The target was an antibiotic biosynthesis monooxygenase from Yinghuangia, or possibly one domain of it: MSEKTTTKTLILNVELRALPEAADQVRETLDALTGPSRAEAGCRGYQQYVDPYDPTRFSIIEEWDDQAALDYHFTTEHFLIAKKVLDVALAEPFRLRFLEDRS

The starting binder was an antibody Fv: VH: QVQLVESGPEMRKPGESLKISCKTSGYTSKYKTIAWVRQLPGKGLQWMGIILLELDLKRYHPSVQGHVTMSTDSSLTTAYLQWSSLKASDTGIYYCARYDDSPEKPQFLSSWGQGTLVTVSS VL: DIQLTQSPDSLAVSLGERATINCKSSQSLDKLLPFKVQFAWYQHKSGQPPKLLFFWVSNRASGVSDRFSGSGSGTDFTLTIDNLQAEDVALYYCQHNKLVSYNFGQGTKLEIK

The two are predicted to dock like this:
Amino acid sequence: MSEKTTTKTLILNVELRALPEAADQVRETLDALTGPSRAEAGCRGYQQYVDPYDPTRFSIIEEWDDQAALDYHFTTEHFLIAKKVLDVALAEPFRLRFLEDRS
Amino acid sequence: QVQLVESGPEMRKPGESLKISCKTSGYTSKYKTIAWVRQLPGKGLQWMGIILLELDLKRYHPSVQGHVTMSTDSSLTTAYLQWSSLKASDTGIYYCARYDDSPEKPQFLSSWGQGTLVTVSS
Amino acid sequence: DIQLTQSPDSLAVSLGERATINCKSSQSLDKLLPFKVQFAWYQHKSGQPPKLLFFWVSNRASGVSDRFSGSGSGTDFTLTIDNLQAEDVALYYCQHNKLVSYNFGQGTKLEIK
Repeated sequence: MSEKTTTKTLILNVELRALPEAADQVRETLDALTGPSRAEAGCRGYQQYVDPYDPTRFSIIEEWDDQAALDYHFTTEHFLIAKKVLDVALAEPFRLRFLEDRS
Repeated sequence: QVQLVESGPEMRKPGESLKISCKTSGYTSKYKTIAWVRQLPGKGLQWMGIILLELDLKRYHPSVQGHVTMSTDSSLTTAYLQWSSLKASDTGIYYCARYDDSPEKPQFLSSWGQGTLVTVSS
Repeated sequence: DIQLTQSPDSLAVSLGERATINCKSSQSLDKLLPFKVQFAWYQHKSGQPPKLLFFWVSNRASGVSDRFSGSGSGTDFTLTIDNLQAEDVALYYCQHNKLVSYNFGQGTKLEIK
């Protein structure tokens, strides 16, 4: 197995918990983020999920070309609009974790 | 060019209700997010809460949760702050302010109303 | 919940000299990455609404004199006013703005000695 893979994408998981009264709005906000985020040139993957047992809990799996692509994502209008909603609607700060593939 | 104009001074007795207003104009952004900030006598500025008008989403600081209600009108141009039962300790100046949504300084209170003096005394 | 403590509560400084106001957070604000540090300074003059001075710690808001500067990281933040002018007499507040935690410091009163 070669150890010379020179393209290293960023893979991250974002965990979110909505206030109970805002769960539907958080879901809609994350849905609205998906298309525009996938359309960014540096985006390799972007998928949101909801916990089937707890509709206030969401997760996003994201993959970006590099840190610069991720930094750009945080400056986009679609992200900033979503952040305005999330700043009011989340029960706690979202949790961001970087992940690595293992083969 | 965003302007925030608050309603005039109010005098009330403990136990009375009150609704003060913050009329917004000059907004061009998709969402209007309005914070309420108060200054009680001898105290500093205290963030009370935020309302996102278009979605009727609200978050209250724990110190005022259950004591005040934030709302908006049907045209989504006015933010309200309301008490069902005022206390003497509610006496103070109440500001509305908006969060800047420009890329240069997002999430900070860039525009402020002139303040509403609320006096609650026997 | 993140608390901000300012020091001093008040200070008097001679015209033309330097005023220094400190703000300490109960938790490090640097751990909020990848976002820029959500920390600001406001000026509140008597009879006027508050005015934003700095955002993201050290970024100057429009119309703020270059005599003012903001700095700091982690838990310790500073507002500095050089060449103090009479018009700088005001209350000064630090603030952070992170999800579920939106607190001002208790304020610092600046006067001319």

Binder residues are marked HC (heavy chain) or LC (light chain) and numbered sequentially along each chain; unmarked residues belong to the target. All structures and effects on binding were computed by a predictive model, not measured.

The site centered on a helical stretch and the loop after it. The HC lay against Ile81, Lys84, Val85 and Val88, while the LC covered Phe74, Phe79 and the loop around Pro93 and Phe94. Each trial modified the template, meaning the best design so far.

## Trial 1: HC I50W

The replacement HC I50W sharply reduced predicted binding. HC Ile50, in CDR-H2, had packed against Val88, but the variant could not be placed reliably on the target. The much larger indole ring probably did not fit there.

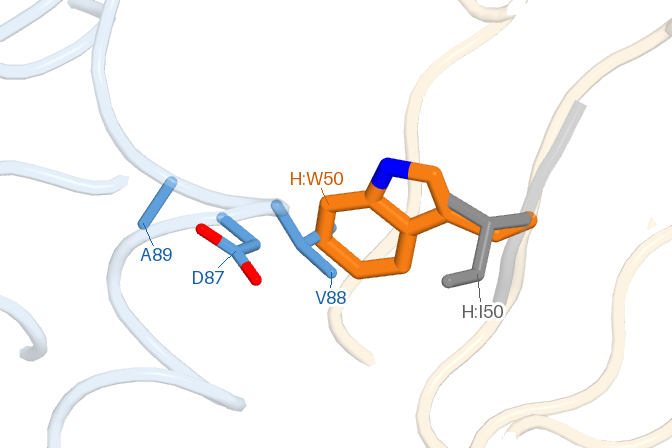
HC I50W overlaid on the template's pose near Asp87, Val88 and Ala89, with the old side chain gray, the new one orange and target residues blue. The close-ups each come from a single predicted structure, whose polar contacts are dashed; only those that persist from model to model count as bonds in the text.

## Trial 2: HC K58R, R59D and D101Y

With HC K58R, R59D and D101Y, predicted binding fell steeply, and no dependable pose emerged. HC Lys58 had only grazed Val88, whereas HC Arg59 had hydrogen-bonded to the backbone of Val88 and Leu90, and HC Asp101 had formed a salt bridge with Lys84. Aspartate cannot donate hydrogen bonds like arginine, and tyrosine lacks the charge for a salt bridge, so either loss could have mattered.

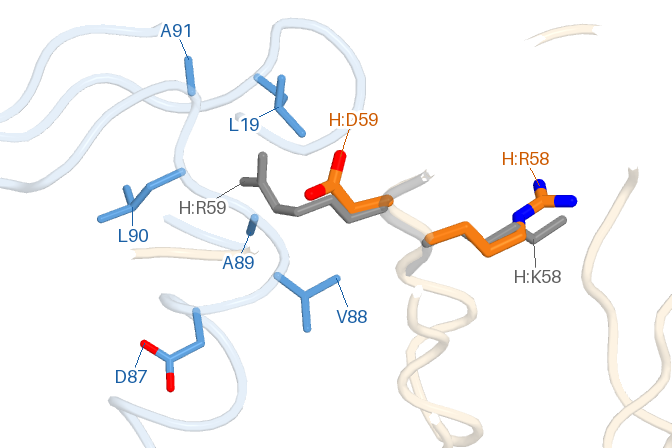
HC R59D and K58R overlaid on the template's pose near Leu19, Val88 and Leu90.

## Trial 3: HC R59F and Q107T, LC F35D

Combining HC R59F and Q107T with LC F35D gave a design far inferior by the computed score. Its placement was uncertain. HC Gln107 had been marginal, but phenylalanine could not supply the hydrogen bonds of HC Arg59. LC Phe35, in CDR-L1, had nestled among Phe74, Phe79, Lys83 and Phe94, a largely aromatic setting likely to disfavor a carboxylate.

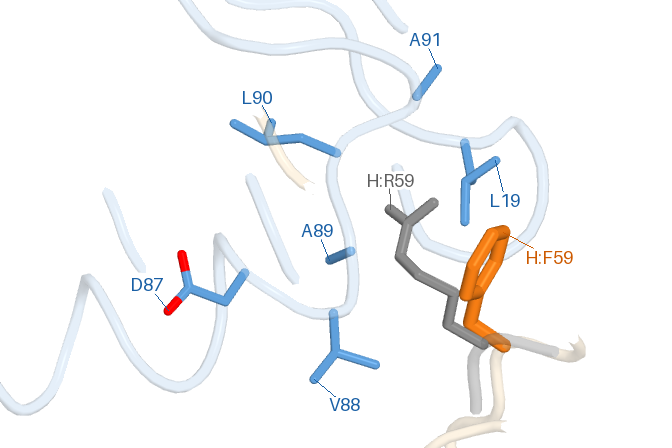
HC R59F overlaid on the template's pose near Asp87, Val88 and Leu90.

## Trial 4: LC L99Q

LC L99Q improved predicted binding and became the template. In CDR-L3, the leucine had packed against Asp87, Pro93 and Phe94; the glutamine kept only Pro93. HC Tyr31 also lost its backbone hydrogen bond to Lys84, HC Leu57 left Val88, and HC Arg59 released Leu90. These losses did not explain the gain, although an amide may suit the neighborhood of the charged Asp87 better than a hydrocarbon.

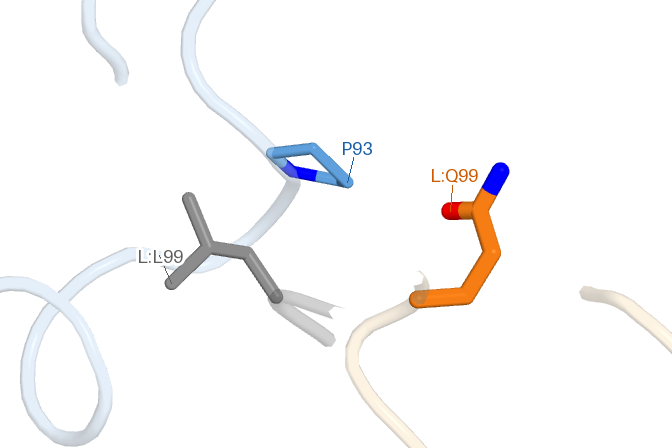
LC L99Q beside Pro93, with the earlier binder overlaid on the new pose.

## Trial 5: LC V100T

After LC V100T, predicted binding was essentially unchanged, and the template was kept. The valine had brushed Ala91 and Glu92, and the threonine packed against Ala91. This peripheral position apparently accepted either small, branched side chain.

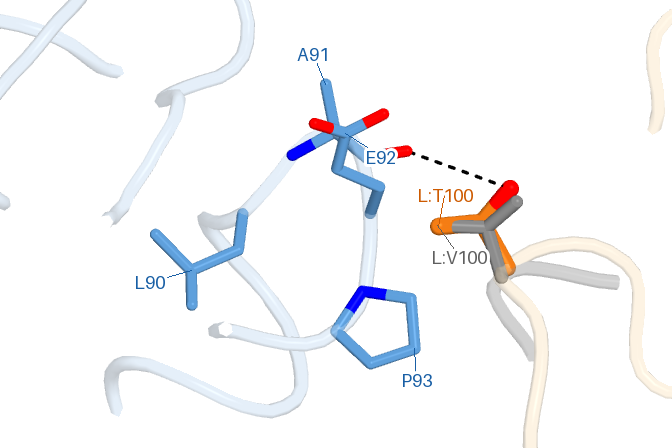
LC V100T beside Ala91, Glu92 and Pro93.

## Trial 6: LC P34V, V100T and Y102W

Together, LC P34V, V100T and Y102W reduced predicted binding. LC residue 34 moved from Phe74 to Phe98, LC Thr100 met Leu90 and Glu92, and LC Trp102 pressed on Asp87, which the tyrosine had scarcely reached. The HC gained polar bonds to Lys84 and Leu90, but HC Arg59 lost its bond to Asp87 and LC Phe35 left Phe79. Since LC V100T alone had been neutral, the other replacements were the likelier cause.

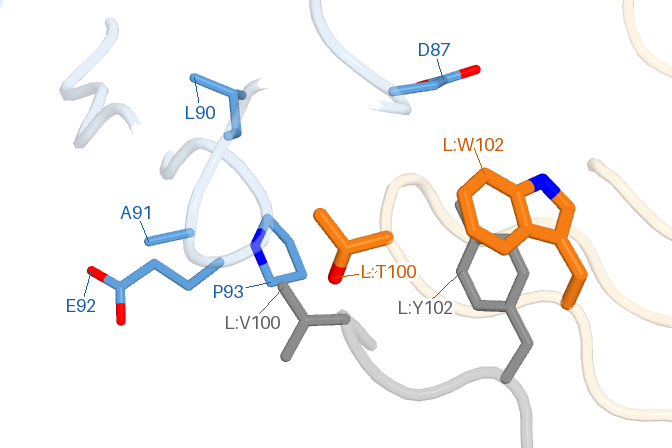
LC V100T and Y102W near Asp87, Leu90 and Glu92.

## Trial 7: HC L55D, LC P34L and F35L

HC L55D with LC P34L and F35L greatly reduced predicted binding. The aspartate nearly lost the leucine's contact with Gln25 and Val85, and LC Leu35 retained Phe94 but not Phe79 or Lys83. LC Leu34 reached beyond Phe74 to Leu70 and Phe98, yet this apparently could not offset weaker nonpolar packing at the other positions.

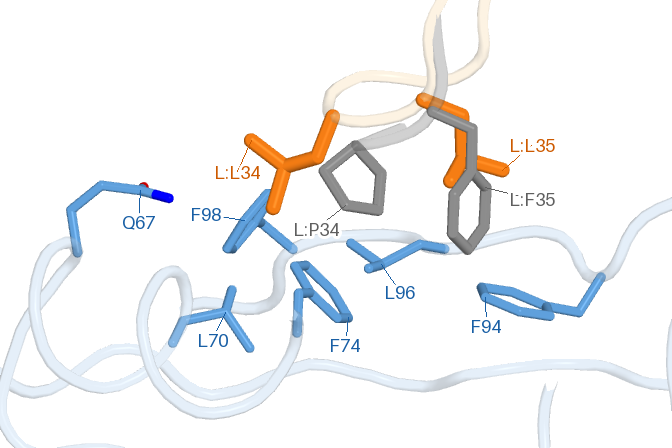
LC F35L and P34L near Leu70, Phe74, Phe94 and Phe98, with the earlier binder overlaid on the new pose.

## Trial 8: HC Y31K and R59E, LC L32F

The variant carrying HC Y31K, HC R59E and LC L32F was much inferior by the computed score. The model found no trustworthy pose. In the template, HC Tyr31 covered Ile81, Lys84 and Val85, HC Arg59 bonded to the backbone of Asp87 and Val88, and LC Leu32 touched Phe94. Placing lysine beside Lys84 and glutamate near Asp87 may have introduced repulsion.

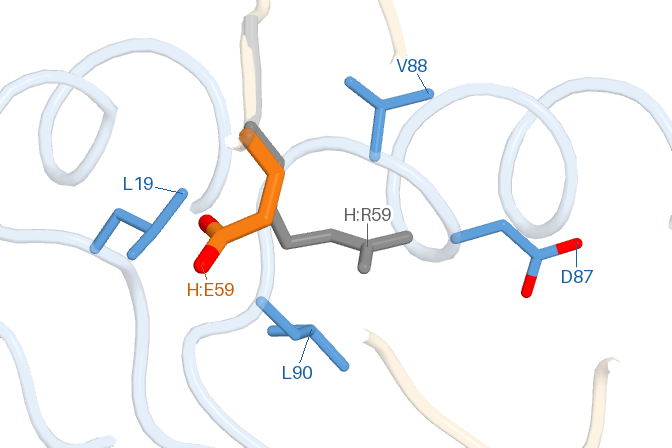
HC R59E overlaid on the template's pose near Leu19, Asp87 and Val88.

## Trial 9: HC P106F

HC P106F left predicted binding about the same and was not adopted. The CDR-H3 proline had made no consistent contact, and the phenylalanine only skimmed Lys83 and Asp87. HC Tyr31 regained its bond to Lys84 and HC Leu57 returned to Val88, while LC Gln99 left Pro93, perhaps an even exchange.

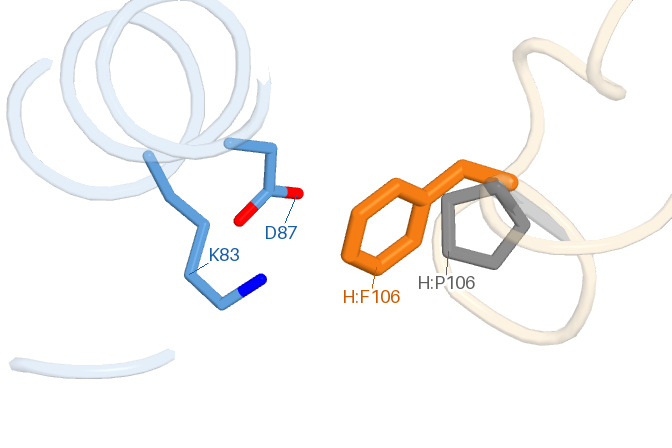
HC P106F beside Lys83 and Asp87.

## Trial 10: HC I50V, L55F and L57M

Under HC I50V, L55F and L57M, predicted binding dropped markedly. HC Val50 still met Val88, and HC Phe55 still met Gln25 and Val85. HC Met57 gave up Ala22 but spread over Val85, Val88 and Ala89, while HC Tyr31 lost Val85. The contacts offered little explanation, though the new shapes may have fitted the helix less closely.

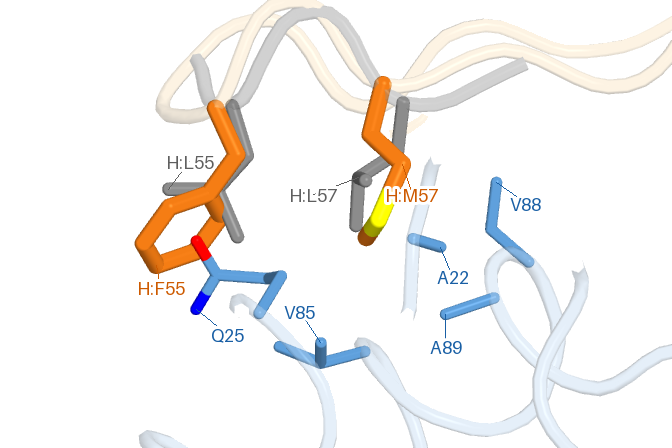
HC L57M and L55F near Gln25, Val85, Val88 and Ala89.

## Trial 11: HC K58M and R59P, LC Q99R

HC K58M and R59P, joined by LC Q99R, severely reduced predicted binding. No convincing complex was obtained. HC Lys58 had contributed little contact, but proline could not reproduce the hydrogen bonds of HC Arg59 and might have distorted its backbone. The effect of replacing LC Gln99, which had rested on Pro93, could not be separated.

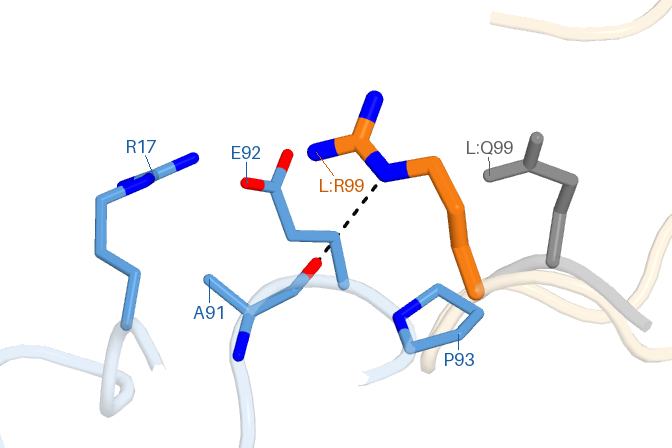
LC Q99R near Arg17, Glu92 and Pro93.

## Trial 12: HC K58Y and R59L, LC L33Y

By the computed score, HC K58Y and R59L with LC L33Y were far inferior to the template. LC Tyr33 hydrogen-bonded to Gln67 and Asp71 and packed against Leu70, Phe74, Leu96 and Phe98, where the leucine had only brushed Phe74. However, neither new HC residue held a steady contact, HC Leu55 left Gln25, and LC Gln99 left Pro93. Gains at one edge seemingly could not repay the loss of HC Arg59.

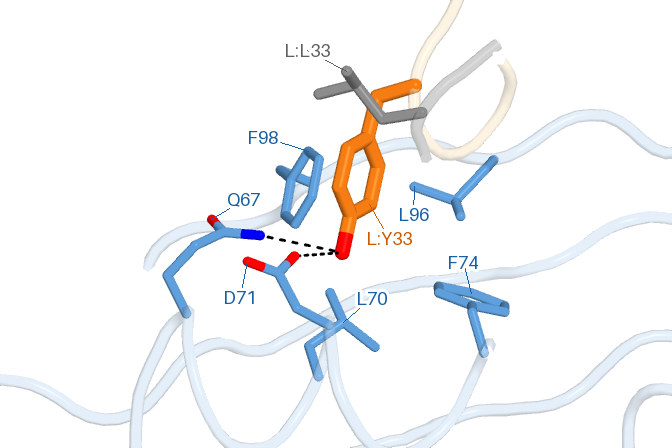
LC L33Y among Gln67, Asp71, Phe74, Leu96 and Phe98.

## Trial 13: HC L52Q, LC P34W and V100F

Introducing HC L52Q, LC P34W and LC V100F reduced predicted binding substantially. The binder's position was left unresolved. HC Leu52 had packed against Lys84 and Val85, a role probably less suited to polar glutamine. The large rings might also have crowded Phe74 and the Ala91–Glu92 loop, previously met by LC Pro34 and LC Val100.

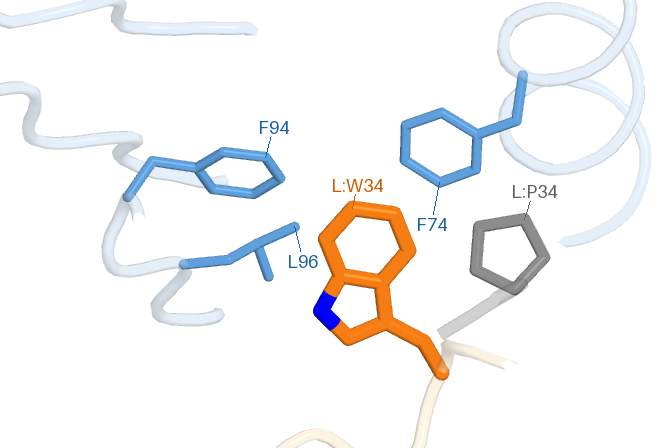
LC P34W overlaid on the template's pose near Phe74, Phe94 and Leu96.

## Trial 14: HC Y31R, T33S and I50V

HC Y31R, T33S and I50V caused a large reduction in predicted binding. HC Arg31 packed against Lys84 and made a backbone hydrogen bond to it, but lost the tyrosine's contacts with Ile81 and Val85. HC Ser33 remained marginal, HC Val50 kept Val88, and LC Gln99 left Pro93. Loss of the aromatic cover was a plausible cause, though it was not isolated.

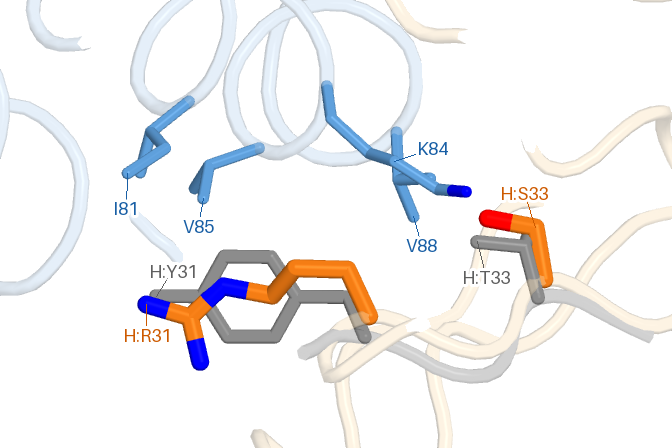
HC Y31R and T33S near Ile81, Lys84, Val85 and Val88.

## Trial 15: HC P106F, LC P34V and F39L

With HC P106F, LC P34V and LC F39L, predicted binding was improved, and all three were retained. Unlike the proline, HC Phe106 packed against Lys83, Lys84 and Asp87, presumably using the lysines' hydrocarbon stems. LC Val34 added Asp71 to the Phe74 contact, and neither residue at LC 39 steadily touched the target. HC Tyr31 and HC Thr33 gained contacts with Lys84, and LC Leu33 settled on Phe74. HC P106F alone had been neutral and LC P34V had appeared in an inferior variant, so no single replacement could be credited.

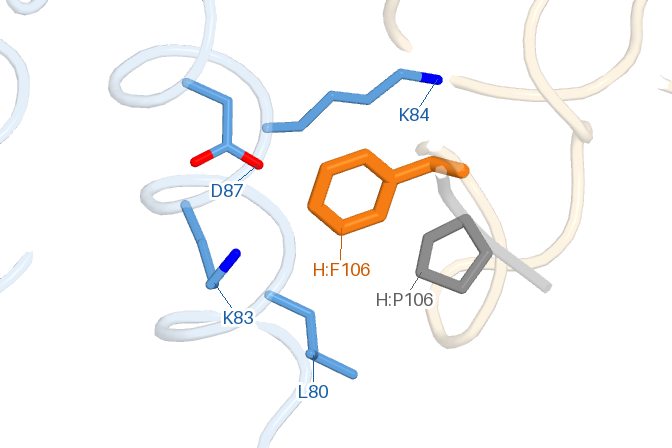
HC P106F near Leu80, Lys83, Lys84 and Asp87.

## What the predictions favored

The best design, far superior to the start in predicted binding, carried HC P106F and LC P34V, F39L and L99Q: VH: QVQLVESGPEMRKPGESLKISCKTSGYTSKYKTIAWVRQLPGKGLQWMGIILLELDLKRYHPSVQGHVTMSTDSSLTTAYLQWSSLKASDTGIYYCARYDDSPEKFQFLSSWGQGTLVTVSS VL: DIQLTQSPDSLAVSLGERATINCKSSQSLDKLLVFKVQLAWYQHKSGQPPKLLFFWVSNRASGVSDRFSGSGSGTDFTLTIDNLQAEDVALYYCQHNKQVSYNFGQGTKLEIK

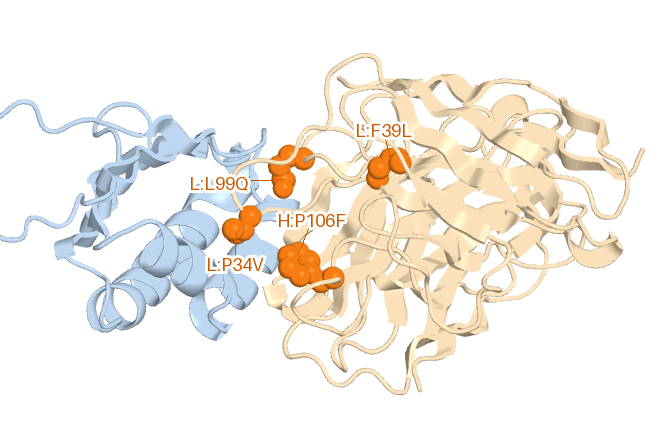
The final complex, with the target pale blue, the binder pale orange and side chains differing from the start as orange spheres.

The predictions favored nonpolar cover for Ile81, Val85 and Val88, supplied by the HC Tyr31 ring and the aliphatic HC Ile50, Leu52 and Leu55. The aromatic patch of Phe74, Phe79 and Phe94 was best served by the LC Phe35 ring, with modest nonpolar side chains at LC 33 and 34.

The backbone from Asp87 to Leu90 called for hydrogen-bond donors. HC Arg59 and LC Gln99 both bonded to it in the final model, while HC Gln107 bonded to Asp87 and HC Phe106 lay across Lys83 and Lys84. Every variant lacking HC Arg59 fared far worse, although each carried other replacements.

The clearest thing to avoid was tryptophan at HC 50. With less certainty, since they were tried only in combinations, the predictions also disfavored charged side chains at HC 31, HC 55 and LC 35, and any extra contact gained at the expense of HC Arg59.